Biochemist: The target is a putative pre-16S rRNA nuclease from Alphaproteobacteria: MRRIGMIEVVGRSMDIFSDPTRFRRALGDRGSLLAIDVSKRRLGLAGTDPERRLVTPLVTLWRGRWQADMERLALVVRRREVGGFVVGWPLNMDGSEGVQAERARAFATGLVETFGMPVLLQDERLTTFAVEEAIREGRLPKPKRRSAPLDHYAAAVILEDALRAISEAPVPDPALPGPA

The starting design is a 72-residue minibinder: MSEEELIRELEEIMEAVEEGGDLKELAPKAAKLFREFRNNGEKFTQAAANAINDVALFAAGEPDFYQLLFYD

Predicted structure:
């Protein structure tokens, strides 16, 4: 074995954030964000431009073996100049992690291990209700069929919420005299 | 359509793309295959999903093909 797994586990947990302010501080000045809506069978993807101003729904991928999925994500990461991830975090309404939220956290851990980039776990509790309301009110497109999967649209909403939360956090100033 | 036929047609699309094929002709063919996979997904295995993923990832990096594939 070329390395010790326990040491890597400790390092990995330090790069997963639930606080948008801390996530923002871990990001560089440039680089797109890639949002992932994780389910049992699918990954919904949405991304930003490198200046993090526009959100684009990208694609839904069907999950396979971990290594193959990471190779596919690596193509997206390279082509879009990704600098950080946002993973949907479907907490129970009481704030506890159920099976879905644990799956999301495990996926986030794997992203840190694979790419070495910051990952934000984005609380989805209010996002789910907001998506349903936005569709009802005509602010988001209605699915063509009620049961049709729209995972990349869900990822786009997750990413829009994350960008909003990041923009409300104080902007780190890398030129501040303190860190000199 | 059989899984083997679906996979073969998706692979042929990717081969045609690599050879500089006409994306305007290829996108409608891909869209038909995506609908077939979506509508009959329970009878297809991961092998079909892998072929779908490969075309989807190409489309995500190619705006003209993406537009024709998903918004026609």
């Amino acid at each position: 074995m070329r390395r010790i797994g326990m040491i890597e586990v400790v390092g990995r947990s330090m790069d997963i954030f639930s606080d948008p302010t801390r996530f923002r501080r871990a990001l560089g000045d440039r680089g797109s964000l890639l949002a992932i809506d994780v389910s049992k069978r699918r990954l919904g993807l949405a991304g930003t431009d490198p200046e993090r101003r526009l959100v684009t729904p990208l694609v839904t991928l069907w999950r396979g073996r971990w290594q193959a999925d990471m190779e596919r994500l690596a193509l997206v990461v390279r082509r879009r100049e990704v600098g950080g991830f946002v993973v949907g975090w479907p907490l129970n309404m009481d704030g506890s992690e159920g099976v879905q939220a644990e799956r999301a956290r495990a996926f986030a851990t794997g992203l840190v291990e694979t790419f070495g980039m910051p990952v934000l776990l984005q609380d989805e509790r209010l996002t789910t209700f907001a998506v349903e309301e936005a569709i009802r009110e005509g602010r988001l497109p209605k699915p063509k069929r009620r049961s049709a999967p729209l995972d990349h649209y869900a990822a786009a909403v997750i990413l829009e919420d994350a960008l909003r939360a990041i923009s409300e956090a104080p902007v780190p100033d890398p030129a501040l005299p303190g860190p000199a | 359509m059989s899984e083997e036929e679906l996979i073969r047609e998706l692979e042929e699309i990717m081969e045609a793309v690599e050879e500089g094929g006409d994306l305007k002709e290829l996108a409608p063919k891909a869209a038909k295959l995506f609908r077939e996979f979506r509508n009959n997904g329970e009878k297809f295995t991961q092998a079909a999903a892998n072929a779908i993923n490969d075309v989807a990832l190409f489309a995500a990096g190619e705006p003209d093909f993406y537009q024709l594939l998903f918004y026609d």

Where does it sit?

Structural biologist: Along the target's Pro57–Trp62 strand, near the helix bearing Arg72 and the loop spanning Pro141–Pro149. All structures and binding changes here are computed, not measured. Each variant is built on and compared with the baseline, the best design so far.

Biochemist: Binder Asn53 touches target Leu61, Trp62 and Arg72 and hydrogen-bonds to Trp62's backbone. Can the N53L variant out-bind the baseline?

Structural biologist: No, it is predicted to fall far short. No reliable binding arrangement emerges, perhaps because leucine's side chain cannot hydrogen-bond.

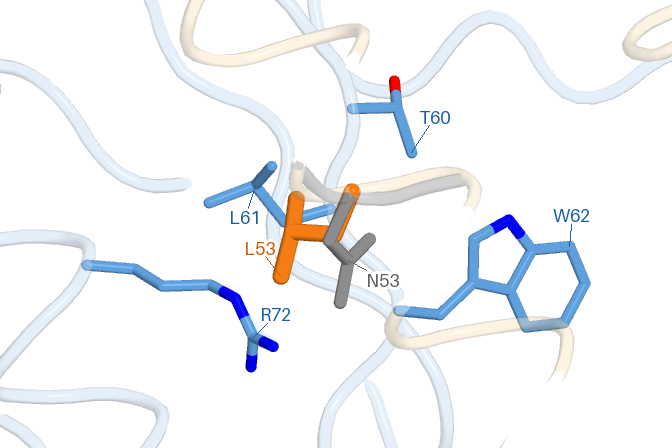
N53L overlaid on the baseline's pose near target Leu61, Trp62 and Arg72, with the old side chain gray, the new orange and target residues blue. Each close-up shows one of several predicted models, with close polar atoms joined by dashes; the text counts only contacts that most of the models share.

Biochemist: Binder Gln46 hydrogen-bonds to target Arg63's backbone and touches Gly64. Does Q46E bind more tightly than the baseline?

Structural biologist: No, about as tightly, by prediction. Glutamate keeps Gly64 and engages target Arg65 through a salt bridge and a hydrogen bond to its backbone, probably an even trade. Gln46 stays.

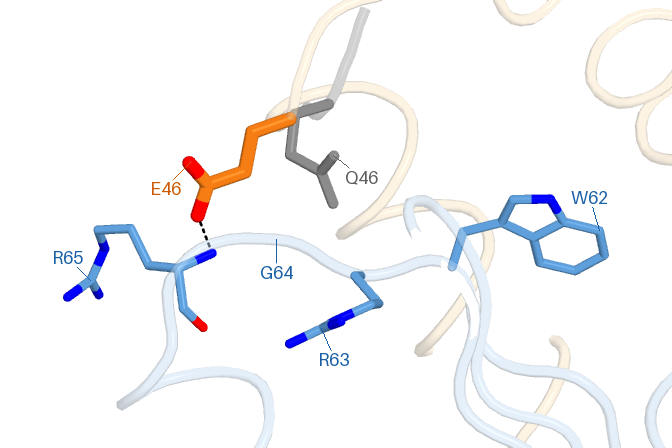
Q46E with target Arg63, Gly64 and Arg65.

Biochemist: Binder Asp54 forms a salt bridge with target Arg72. Is binding tighter with D54Y?

Structural biologist: No; predicted binding is weaker, and the binder's placement becomes uncertain. Losing the charge pair or adding a bulky ring could be responsible.

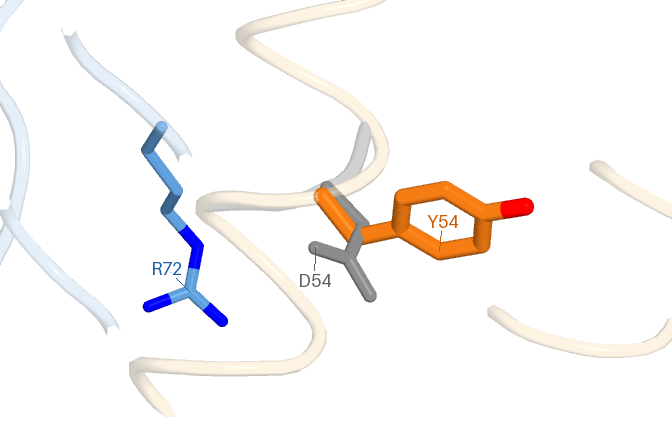
D54Y overlaid on the baseline's pose beside target Arg72.

Biochemist: Binder Asn39 has no consistent target contact, while Gln46 meets target Arg63 and Gly64. Can N39W with Q46L out-bind the baseline?

Structural biologist: No, it falls short in the prediction. There is no trustworthy pose to inspect, and neither replacement can be blamed alone.

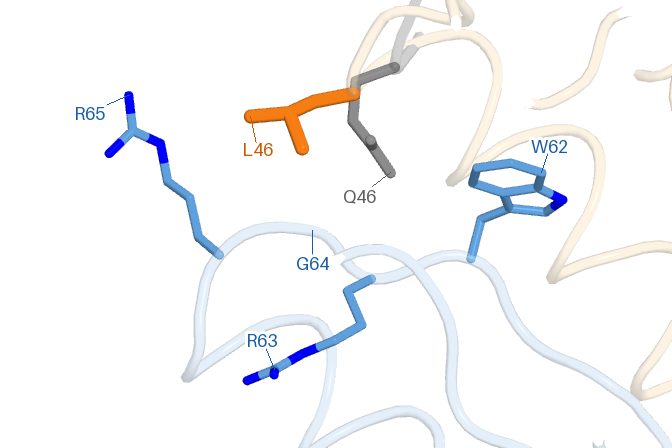
Q46L with target Arg63, Gly64 and Arg65.

Biochemist: Binder Ala56 only grazes target Val59 and Leu61. Does A56S bind more tightly?

Structural biologist: Yes, far more tightly in the model, and it becomes the baseline. Serine rests against Val59, and binder Leu69 gains a backbone hydrogen bond to target Ser147. A slightly larger, polar group may suit the strand's edge, though these contacts hardly explain so large a gain.

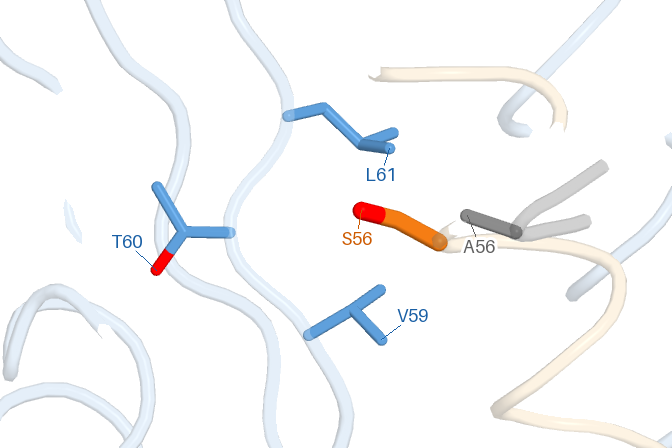
A56S with target Val59, Thr60 and Leu61.

Biochemist: Binder Arg38 hydrogen-bonds to target Ala148's backbone and touches Pro149. Is binding tighter with R38E?

Structural biologist: Yes, predicted binding is tighter, so Glu38 joins Ser56 in the baseline. It forms a salt bridge with target Arg145, hydrogen-bonds to Ser147 and lies against Ser147–Pro149. Binder Ala31 now meets target Lys144, and binder Phe34 and Arg35 meet Arg145, although binder Leu69 and Phe70 lose contacts with this loop. An acid probably suits such a positively charged stretch.

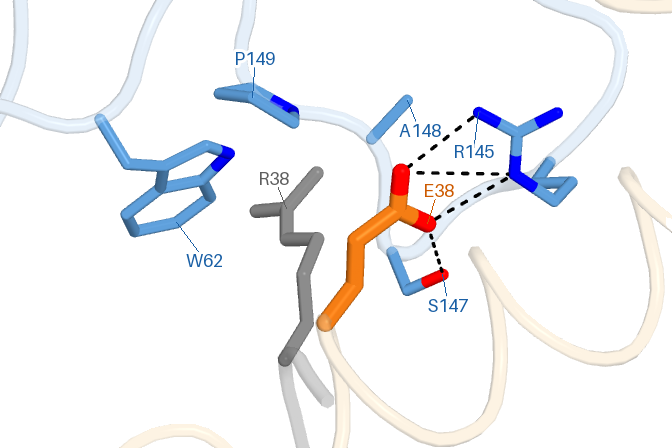
R38E with target Arg145, Ser147, Ala148 and Pro149.

Biochemist: Binder Leu68 brushes target Lys144, and Leu69's backbone hydrogen-bonds to target Arg145. Can L68F with L69Y out-bind the baseline?

Structural biologist: No, it is expected to fall far short. Neither aromatic holds a target contact, and binder Ala31, Phe34 and Glu38 lose loop interactions. Together, the rings may unsettle that region.

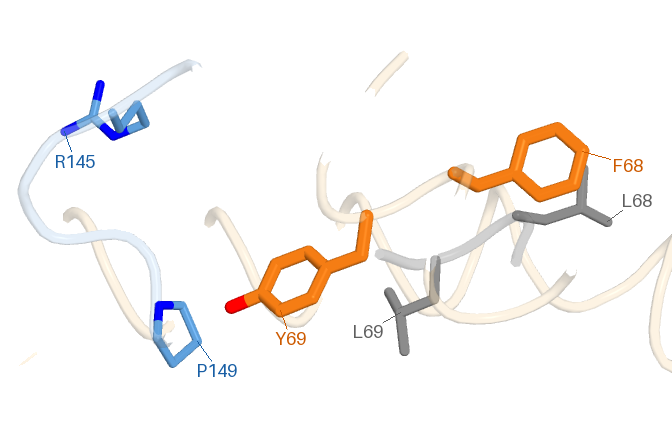
L68F and L69Y with target Arg145 and Pro149.

Biochemist: Binder Phe70 and target Lys144 share a backbone-to-backbone hydrogen bond. Does F70L bind more tightly?

Structural biologist: No, about as tightly in the model, so Phe70 stays. Some packing elsewhere disappears, but that bond survives, presumably because it needs no particular side chain.

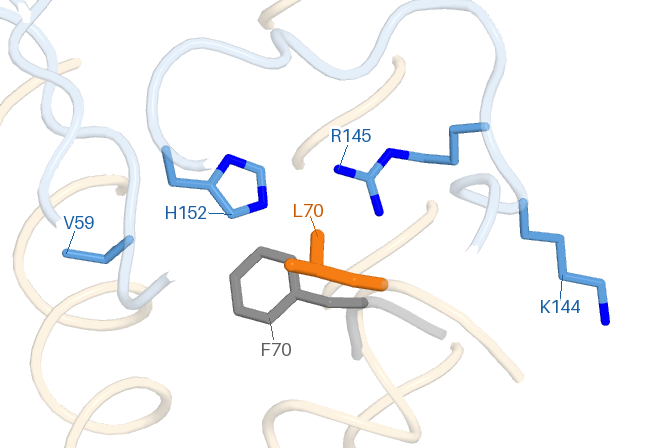
F70L with target Val59, Lys144 and Arg145.

Biochemist: Binder Tyr66 hydrogen-bonds to the backbone of target Pro57 and Leu58 and leans on Leu58. Is binding tighter with Y66F?

Structural biologist: No; computed binding is weaker. Phenylalanine contacts target Leu58 and Val59 without those hydrogen bonds, suggesting that the hydroxyl matters.

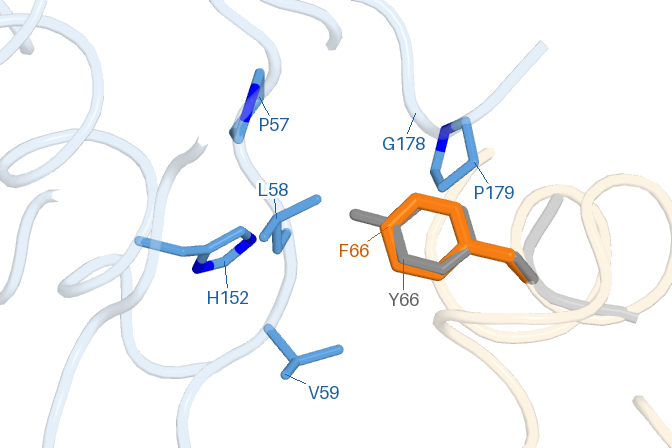
Y66F with target Pro57, Leu58 and Val59.

Biochemist: Binder Ala31 touches target Lys144, while Leu69's backbone bonds to target Arg145. Can A31E with L69F out-bind the baseline?

Structural biologist: No, the prediction puts it far behind. Glu31 forms a salt bridge with Arg145, but binder Glu38 loses its own, along with its bond to target Ser147. Phe69 merely skims Lys144. The acids may compete, though either replacement could be at fault.

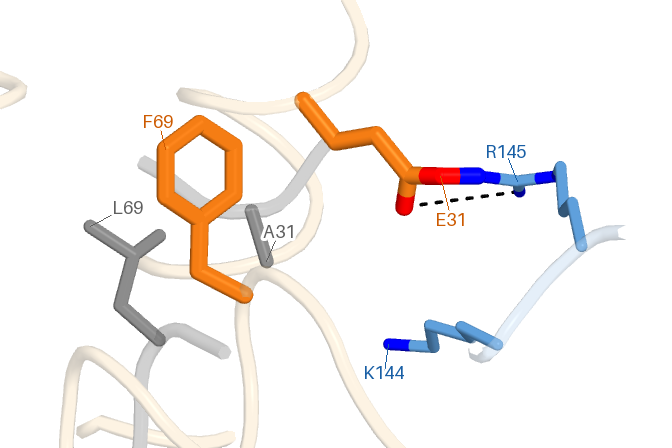
A31E and L69F with target Lys144 and Arg145.

Biochemist: Binder Glu38 engages target Arg145 and Ser147–Pro149. Does E38H bind more tightly?

Structural biologist: No, less tightly, by prediction. Histidine touches target Trp62 and Pro149 but makes no salt bridge. Binder Arg35 sits close to Arg145, a repulsion that glutamate may have offset.

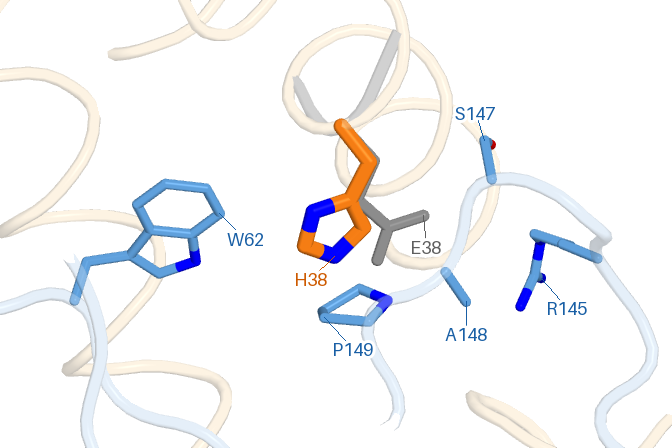
E38H with target Trp62, Arg145 and Pro149.

Biochemist: Binder Phe37 rests on target Trp62, and neighboring Glu38 holds the target's Arg145 loop. Is binding tighter with F37I plus E38L?

Structural biologist: No; modelled binding is far weaker. Ile37 still reaches Trp62, while Leu38 touches target Arg146, Ser147 and Pro149. Binder Ala31, Phe34 and Arg35 lose their loop contacts. Removing the acid probably hurts again, but the ring's loss may contribute.

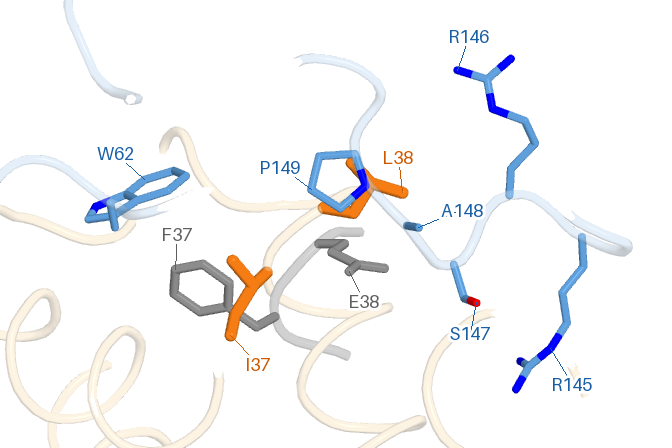
F37I and E38L with target Trp62 and Arg145–Pro149.

Biochemist: Binder Asp72 forms a salt bridge with target Lys144. Can D72Y out-bind the baseline?

Structural biologist: No, it is predicted to tie, and Asp72 stays. Tyrosine's backbone hydrogen-bonds to Lys144 instead. A salt bridge at the chain's end may be worth little.

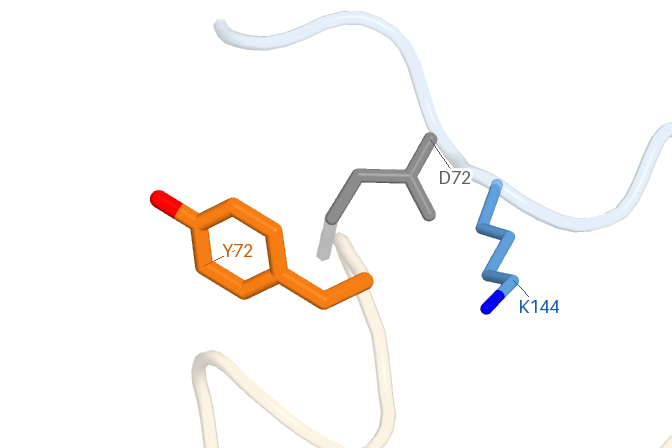
D72Y with target Lys144.

Biochemist: Binder Ile13 and Glu19, in the first helix, lack persistent target contacts. Does I13V with E19K bind more tightly?

Structural biologist: No, about as tightly in the model, so neither is kept. The new residues also stay clear of the target, which likely explains the tie.

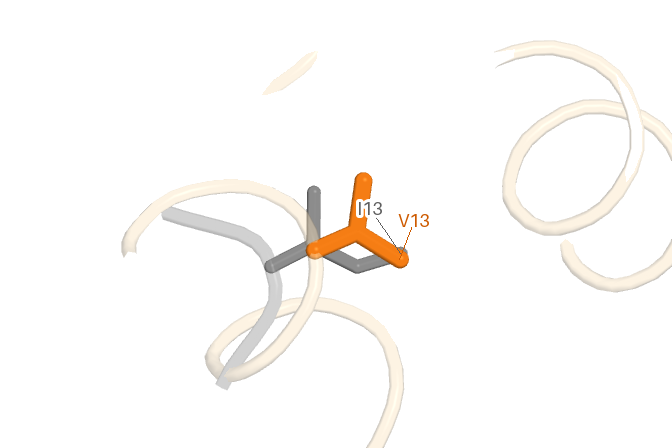
I13V, with no target residue near enough to draw.

Biochemist: Binder Ala31 sits against target Lys144. Is binding tighter with A31D?

Structural biologist: No; predicted binding is weaker. Aspartate scarcely reaches Lys144, binder Phe34 loses target Arg145, and binder Glu38 loses target Ser147. An acid here may disturb the loop's fit despite the complementary charge.

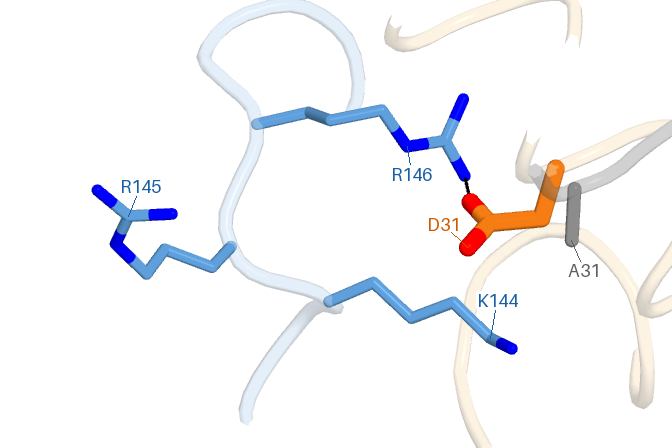
A31D with target Lys144, Arg145 and Arg146.

Biochemist: Binder Asn53 lies among target Leu61, Trp62 and Arg72, bonded to Trp62's backbone. Can N53D out-bind the baseline?

Structural biologist: No, it is computed to fall short. Aspartate keeps the same contacts, so they don't explain the drop, although binder Arg35 loses target Arg145. Considering leucine too, this position may prefer a neutral amide, which both donates and accepts hydrogen bonds.

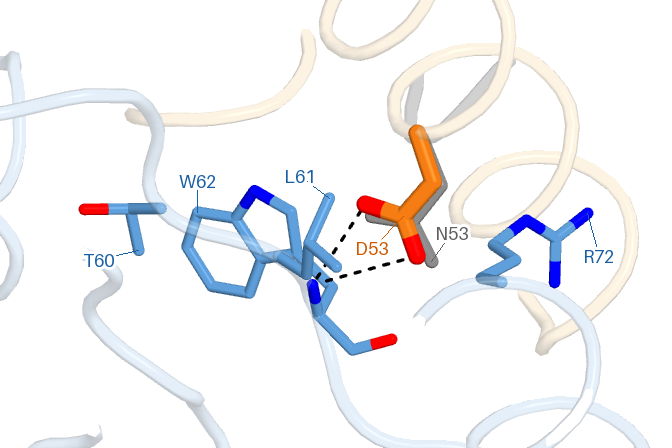
N53D with target Leu61, Trp62 and Arg72.

Biochemist: Binder Ser56 contacts target Val59, while Ala60 just brushes target Val59 and Arg79. Does S56N with A60L bind more tightly?

Structural biologist: Yes, more tightly by prediction, and both enter the baseline. Asn56 keeps Val59 and hydrogen-bonds to target Thr60's backbone, while Leu60 covers target Leu58 and Val59. The longer side chains plausibly reach both the strand's polar backbone and its nonpolar surface, but their contributions can't be separated.

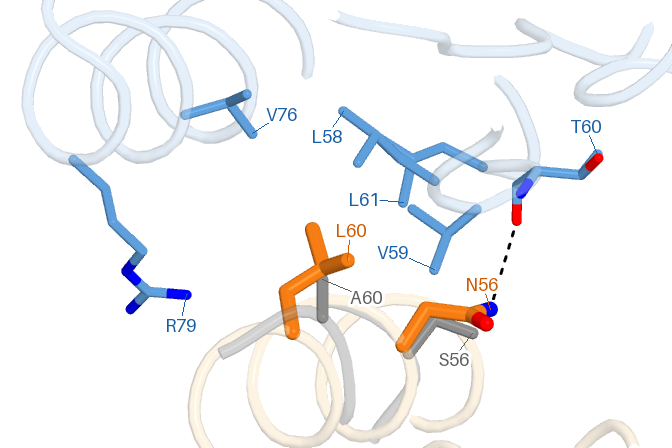
S56N and A60L with target Leu58, Val59, Thr60 and Arg79.

Biochemist: Binder Tyr66 still bonds to the backbone of target Pro57 and Leu58. Is binding tighter with Y66V?

Structural biologist: No; modelled binding is weaker. Valine makes no lasting target contact, probably because it lacks both reach and a hydroxyl. New contacts from binder Tyr71 and Asp72 apparently don't compensate.

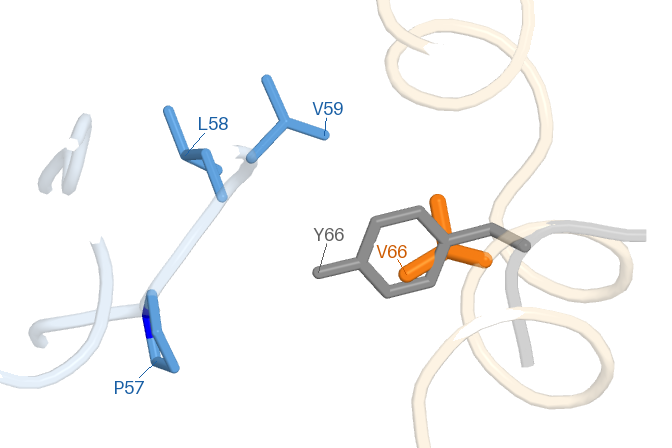
Y66V with target Pro57, Leu58 and Val59.

Biochemist: Which design ranks highest overall?

Structural biologist: The one carrying R38E, A56N and A60L, which has a confidently modelled interface and is predicted to bind far better than the start: MSEEELIRELEEIMEAVEEGGDLKELAPKAAKLFREFENNGEKFTQAAANAINDVNLFALGEPDFYQLLFYD

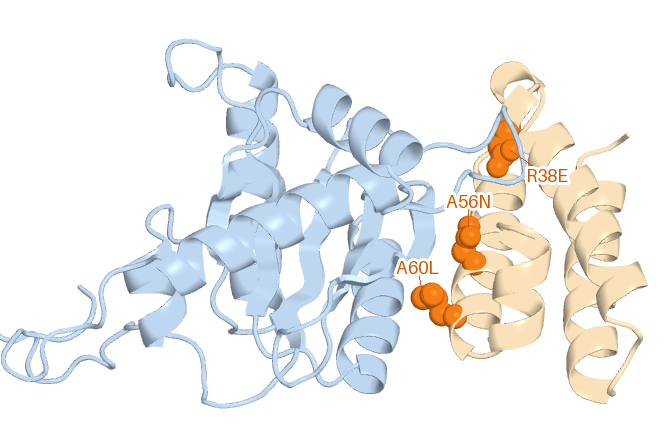
The final complex, with the target pale blue, the binder pale orange and side chains differing from the start as orange spheres.

Biochemist: What does this target want from a binder?

Structural biologist: Along the target's strand, the predictions favor side chains that hydrogen-bond to its backbone: binder Asn53, Tyr66 and Asn56, the last assessed only alongside Leu60. Nonpolar binder Phe37, Leu57 and Leu60 cover the strand's side chains. At the target's basic loop, they favor glutamate at binder position 38, facing target Arg145, with support from binder Phe34, Arg35 and the backbone of residues 68–70.

On the binder, they disfavor leucine or aspartate at 53, tyrosine at 54, aspartate at 31, and giving up Glu38 or Tyr66's hydroxyl. Aromatics at 68 and 69, and Trp39 with Leu46, also look unfavorable, though only combinations speak to that. Q46E, F70L, D72Y and the I13V–E19K pair make little predicted difference.